Student: The target is the protein component of ribonuclease P from Porphyromonas: MLRHTLGKEERIYLRSELQQLFASRGSFVCYPFRVIYHQLTRQEEHLKMMVSVPKRRLKRAVDRNRIKRLTREAFRLHKEELLDHLPAEHTLLIGYIYVGEGVKGHKSVTRGVTEALTKLSKLYDEGAQVD

The starting design is a 70-residue minibinder: QDIEEIELKLEVLEDLMEDLEDEMEELAEELRSGSGDEEEAKEEFSEASEEYEFYLKMYEEFEEKKKEMQ

Predicted structure:
Amino acid sequence: MLRHTLGKEERIYLRSELQQLFASRGSFVCYPFRVIYHQLTRQEEHLKMMVSVPKRRLKRAVDRNRIKRLTREAFRLHKEELLDHLPAEHTLLIGYIYVGEGVKGHKSVTRGVTEALTKLSKLYDEGAQVD
Amino acid sequence: QDIEEIELKLEVLEDLMEDLEDEMEELAEELRSGSGDEEEAKEEFSEASEEYEFYLKMYEEFEEKKKEMQ
């Protein structure tokens, strides 16, 4: 199986994006996630996301990887709910940080992901300045 | 900037660095065994190593901030 490479520009943007996401004041809880977000001047992608599952929450790597896969899948399938609301000149960064107790199932993960997308969509509809 | 936020950021960086460590170990095994494209694996290893160093620098900065709050 061929190994896919991340380009240097993607890694550079990822590093800068993580710093800005960490500095952001935008956060809320959509259990089982703490969600952080940050708006940038438009990049190639309209939305970018990361997911993290700290060892404190789930001790086994297989469980952490399962939550990460479920989260990315839910985001991929539902991100259109937010895309239609984003101004063309901006890119939104979203971080999903797992705060669940134990291994949550597909339904709980999907609900958390989609509730966050809905909440962000409402921020743009209300004309609030997104950080 | 409270200590709970700093601890969360440290935990996220640890998770990201663990993923990079796993990736670098996998690439090192490919290089040792001669499987796959050697030049591609070396490039991917270098990129992962640079990203790891960046996350480690952020980690150290947050650890220092945490110490200053005590």

Where do they meet?

Tutor: The binder's first helix lies across the target's Phe22, the strand residues Met50, Ser52 and Ile97, and a basic stretch containing Lys55, Arg56, Arg64 and Lys68. Its second helix covers the target helix carrying Arg15, Leu18, Gln19 and Phe22. Every structure and outcome here is a model's prediction, plausible but experimentally unchecked.

Student: Each step builds on the best design so far and is compared with it. What does E11I do?

Tutor: It is predicted to impair binding. The binder's Glu11, in the first helix, rests on the target's Pro54 and forms a salt bridge with Arg56. Isoleucine touches both but cannot pair with a charge. The pose shifts, and the binder's Met58 loses the target's Leu18. The salt bridge seems to help position the helix, and Glu11 stays.

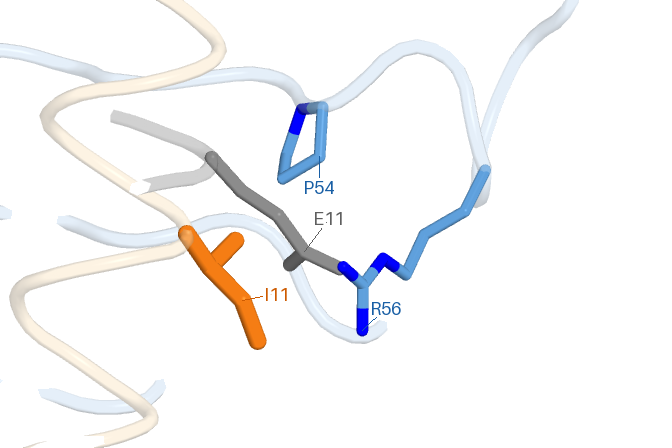
E11I beside the target's Pro54 and Arg56, with the old side chain gray, the new one orange and target residues blue. In every panel, a dashed line is a polar contact in that particular model; the text counts only contacts that most of the models share.

Student: How about E23D, farther along that helix?

Tutor: The ranking is essentially unchanged. The binder's Glu23 has a salt bridge to the target's Arg11, whereas the shorter aspartate finds no lasting partner. That pairing apparently contributes little. With no gain, the mutation is dropped.

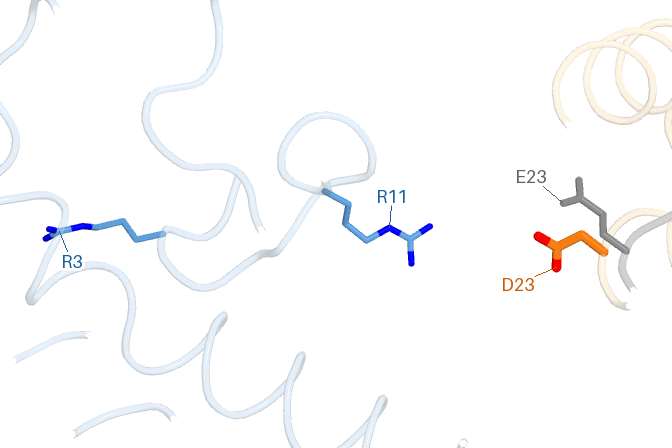
E23D with the target's Arg3 and Arg11.

Student: And V12D?

Tutor: It is predicted to diminish binding severely. The binder's Val12 sits against the target's Phe22, Ser52 and Ile97, and with aspartate there the model cannot place the binder reliably. The likely cost is stripping water from a charged group in a largely nonpolar spot. It is discarded.

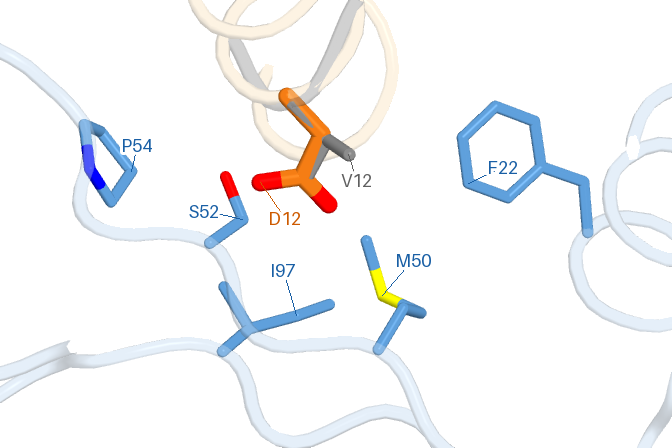
V12D, laid onto the earlier design's pose, with the target's Phe22, Met50, Ser52, Pro54 and Ile97.

Student: What happens with E23Q?

Tutor: It performs about equally in silico and is not kept. Glutamine preserves the length but removes the charge, and contact with the target's Arg11 lapses again. Shortening and neutralizing thus both suggest that this salt bridge is dispensable.

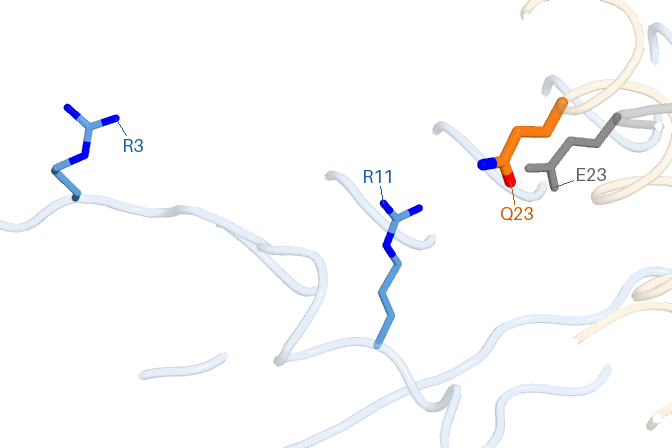
E23Q near the target's Arg3 and Arg11.

Student: What about D15Y?

Tutor: It ranks far worse. The binder's Asp15, in the first helix, hydrogen-bonds to the target's Ser52 and the backbone of Val53, nestles against Val53, and pairs with Lys68. With tyrosine, no trustworthy pose emerges. A large neutral ring probably cannot replace a compact carboxylate among these donors, so Asp15 remains.

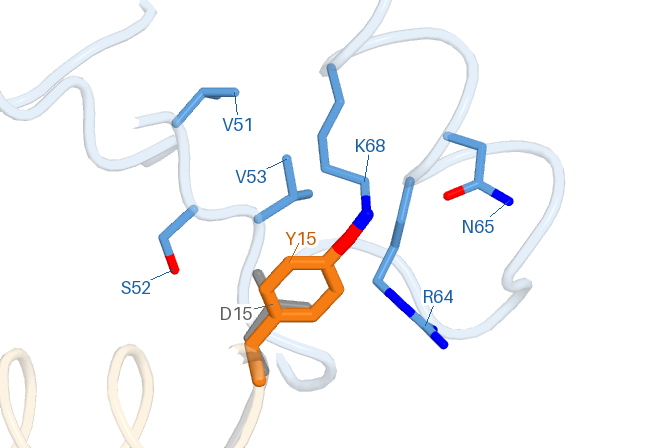
D15Y among the target's Ser52, Val53, Arg64, Asn65 and Lys68.

Student: How does V12A fare?

Tutor: It is predicted to improve binding and becomes the best design so far. Alanine keeps valine's contacts with the target's Phe22 and Ile97, and its backbone now hydrogen-bonds to Ser52. Nearby, the binder's Leu8 reaches the target's Val99, Glu11 lies against Arg56, and Asp15 gains a salt bridge with Arg64. A smaller, still nonpolar side chain may let the helix settle closer.

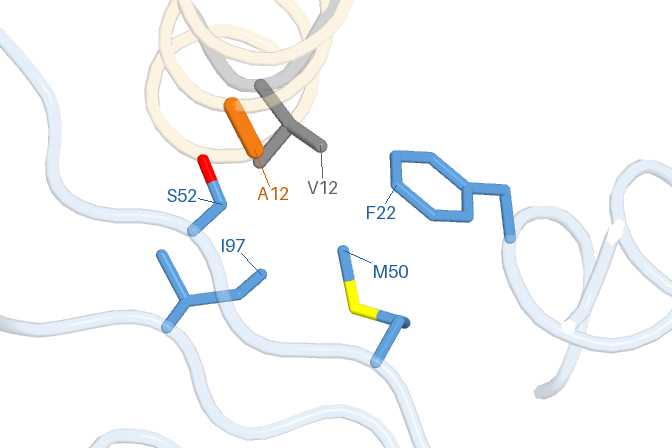
V12A facing the target's Phe22, Met50, Ser52 and Ile97.

Student: What comes of L16M+L20A, both in the first helix?

Tutor: The pair is superior by the score and is carried forward. The binder's Leu16 contacts the target's Met50, and the longer, more flexible methionine reaches Leu18 as well. Position 20 has no consistent target contact as leucine or alanine. Better filling of the nonpolar patch is plausible, but the mutations arrive together, so neither can claim the gain.

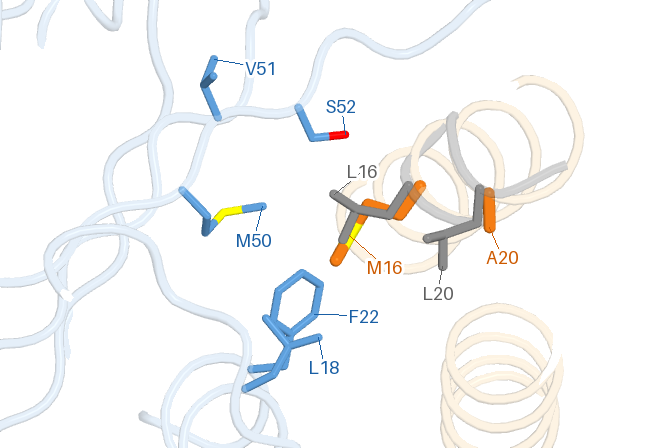
L16M+L20A with the target's Leu18, Phe22, Met50, Val51 and Ser52.

Student: And F54I, in the second helix?

Tutor: It ranks about level. The binder's Phe54 spreads over the target's Arg15, Leu18 and Gln19, while isoleucine touches only Arg15. The binder's Met16 also loses Leu18, Glu50 loses its salt bridge to Arg15, and Lys57 ends up near that like-charged arginine. The contacts don't explain why this costs so little. Phe54 stays at this step.

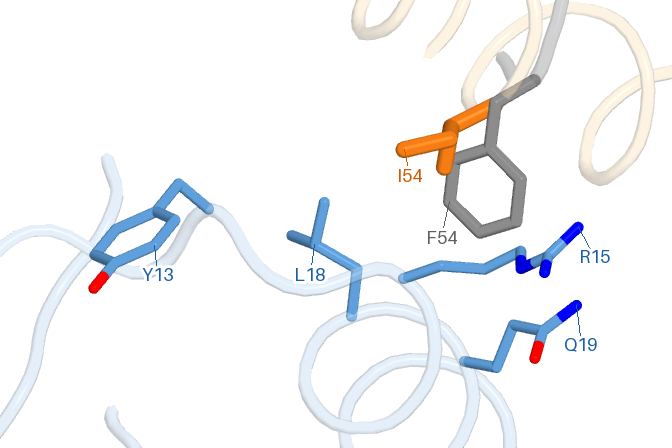
F54I against the target's Tyr13, Arg15, Leu18 and Gln19.

Student: What does E18D+E44Q+E51Q+F54I give?

Tutor: This set outperforms the best design so far in silico, and all four mutations are adopted. The binder's Glu51 has no stable contact at this stage, but Gln51 leans on the target's Tyr13 and hydrogen-bonds to its backbone. An amide can donate a hydrogen bond, which a carboxylate cannot.

In the first helix, Asp18 keeps glutamate's salt bridge to the target's Lys55 but gives up Arg64, and Met16 trades Leu18 for Ser52. Position 44 stays out of contact, and Ile54 again touches just Arg15. Since F54I alone is neutral, the gain presumably needs something among the other mutations, though Gln51 is only a candidate.

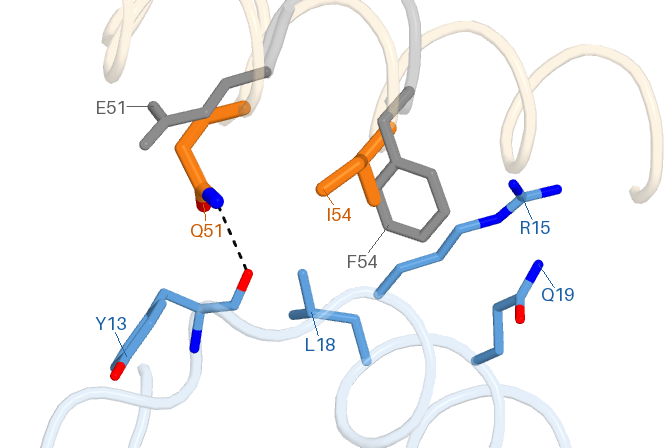
F54I and E51Q with the target's Tyr13, Arg15, Leu18 and Gln19.

Student: How does K9Y+L13F+E14Q+Q44E compare?

Tutor: The score barely moves, so it is set aside. The binder's Lys9 lies on the target's Phe22 and hydrogen-bonds to its backbone. Tyrosine keeps the packing and adds Ile97, but loses that bond. Phe13 touches Phe22 as leucine does, and positions 14 and 44 remain without partners.

Meanwhile the binder's Met16 and Met58 both lose Phe22, Met16 also leaves Ser52, and Glu61 pairs with the target's Arg15. The added rings seem to redistribute contacts without a net benefit.

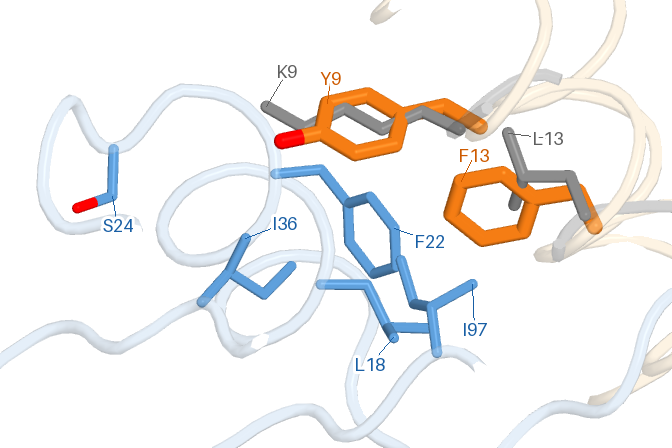
K9Y and L13F around the target's Leu18, Phe22, Ser24, Ile36 and Ile97.

Student: What about E47D+F62W in the second helix?

Tutor: Predicted binding stays much the same, and neither is retained. The binder's position 47 has no regular contact either way. Phe62 rests on the target's Phe22, and tryptophan extends to Ala23 too, while the binder's Gln1 loses a hydrogen bond to the Phe22 backbone. There appears to be room for a larger ring, but no evident reward.

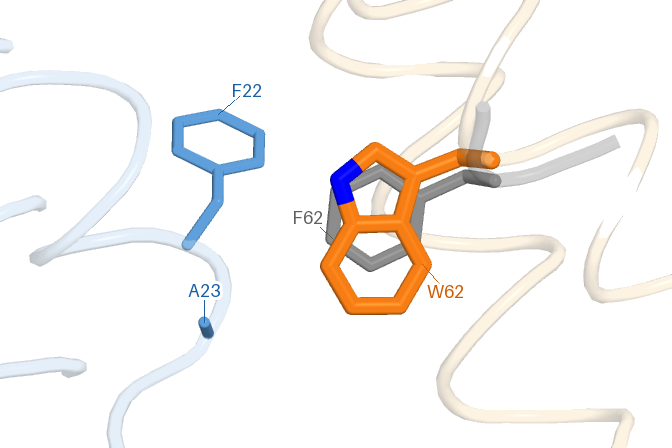
F62W beside the target's Phe22 and Ala23.

Student: And M58H?

Tutor: It underperforms by a wide margin in silico. The binder's Met58, in the second helix, fits against the target's Leu18, Gln19 and Phe22. Histidine keeps the first two but loses Phe22. A rigid, polar ring probably suits this greasy surface much less than a pliable methionine, so Met58 is preserved.

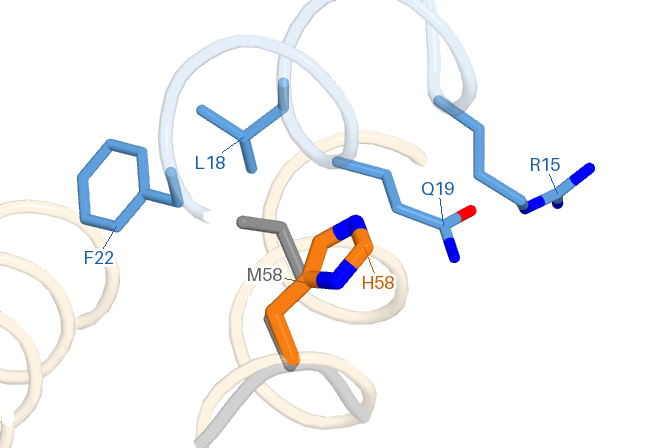
M58H with the target's Arg15, Leu18, Gln19 and Phe22.

Student: What is the effect of E40D?

Tutor: It makes no real difference to the ranking. This position in the binder's second helix has no persistent target contact with either acid, and the charge is conserved. The design keeps Glu40.

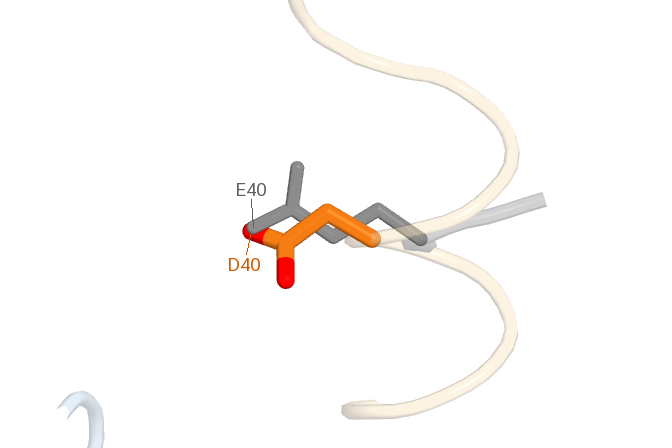
E40D, with no target residue close enough to be drawn.

Student: How does K9A+A12E+L13Q+D18S turn out?

Tutor: It is far inferior by the score and is rejected. The binder's positions 9 and 13 both let go of the target's Phe22. Glu12 touches that ring but lacks alanine's contacts with Ser52 and Ile97, and Ser18 meets Lys55 without a salt bridge.

The binder moves: its Leu8 leaves the target's Arg34 and Ile97, Asp15 picks up Pro54 and Arg56, and Asp19 bonds to Ser52. An acid at position 12 recalls V12D, but any of the four mutations could contribute.

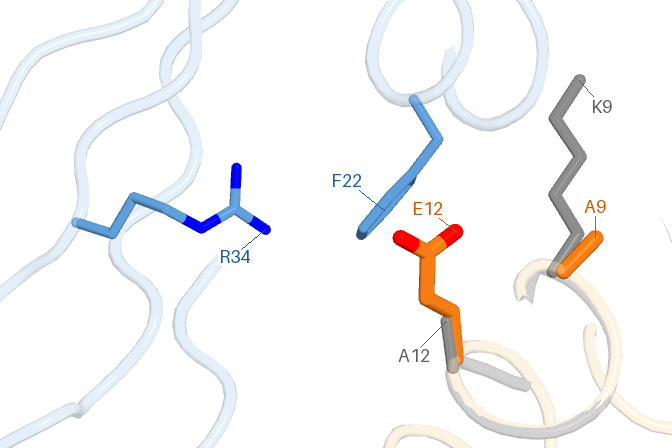
A12E and K9A, with the old binder laid onto the new pose, near the target's Phe22 and Arg34.

Student: What about E23D+E40D together?

Tutor: Combined, they rank about even with the best design so far, as each did separately, and are left out. The binder's Glu23 has no steady partner by now, and aspartate only grazes the target's Met1 and Leu2. Position 40 still makes no contact.

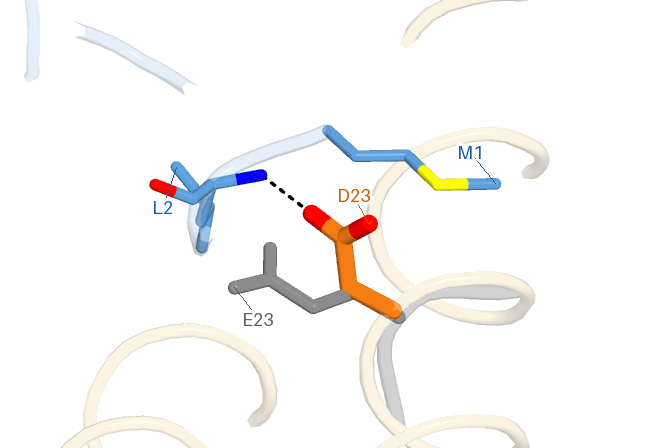
E23D near the target's Met1 and Leu2.

Student: And K9M+D15R?

Tutor: It is predicted to impair binding greatly and is not adopted. The binder's Met9 touches the target's Phe22, Ile36 and Ile97 but lacks lysine's hydrogen bond. Arg15 in the binder forfeits aspartate's bonds to the target's Ser52 and Val53 and its salt bridges with Arg64 and Lys68, placing positive charge near Lys55 and Arg64. The binder's Asp18 also loses Lys55. Charge reversal is the likelier culprit, given D15Y and the tolerated set containing K9Y, though it is not isolated.

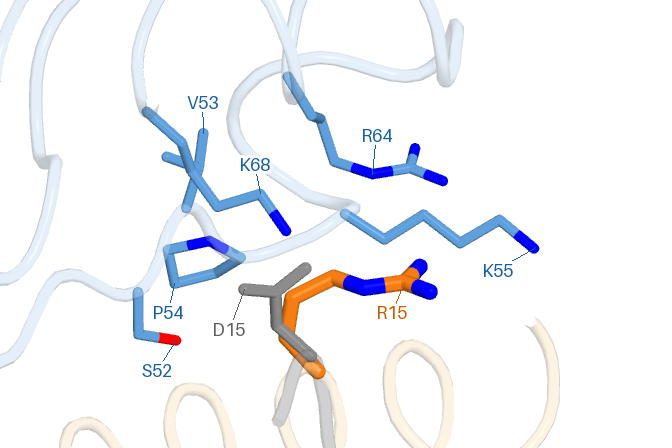
D15R among the target's Ser52, Val53, Pro54, Lys55, Arg64 and Lys68.

Student: Which design is best overall?

Tutor: The one carrying V12A+L16M+E18D+L20A+E44Q+E51Q+F54I. It ranks far better than the start, and its interface is modelled with confidence.

Its sequence is: QDIEEIELKLEALEDMMDDAEDEMEELAEELRSGSGDEEEAKEQFSEASEQYEIYLKMYEEFEEKKKEMQ

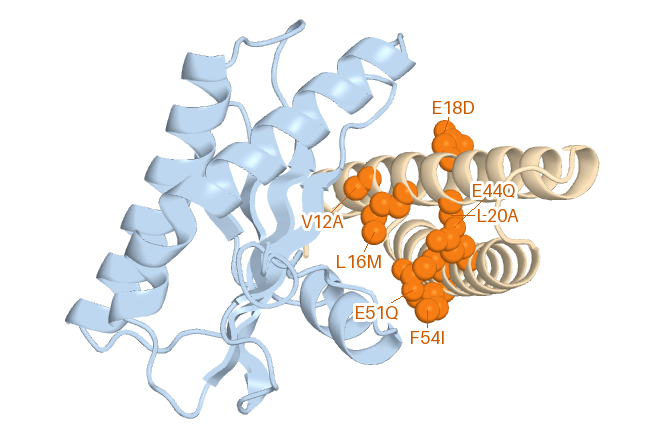
The final complex, with the target pale blue, the binder pale orange and side chains that differ from the start as orange spheres.

Student: So what does this target want from a binder?

Tutor: The predictions favor nonpolar packing around the target's Phe22, Leu18, Met50 and Ile97, with acids facing the basic stretch alongside. On the binder, that means a small nonpolar residue at 12, with alanine preferred to valine, and methionine over histidine at 58. Leu8, Lys9, Leu13, Met16, Tyr55 and Phe62 complete the packing.

The binder's Asp15 appears central, joining the target's Ser52, Val53, Arg64 and Lys68. Its Glu11 pairs with Arg56, Asp18 with Lys55 and Asp19 with Lys68. Met16 and Gln51, the latter bonding to the target's Tyr13, belong to favored sets but are unproven individually.

The predictions disfavor acids at binder position 12, bulky or positive residues at 15, isoleucine in place of Glu11, and a polar ring at 58. Larger aromatics at 9, 13 and 62 bring no evident advantage, and conservative changes at 23 and 40 matter little.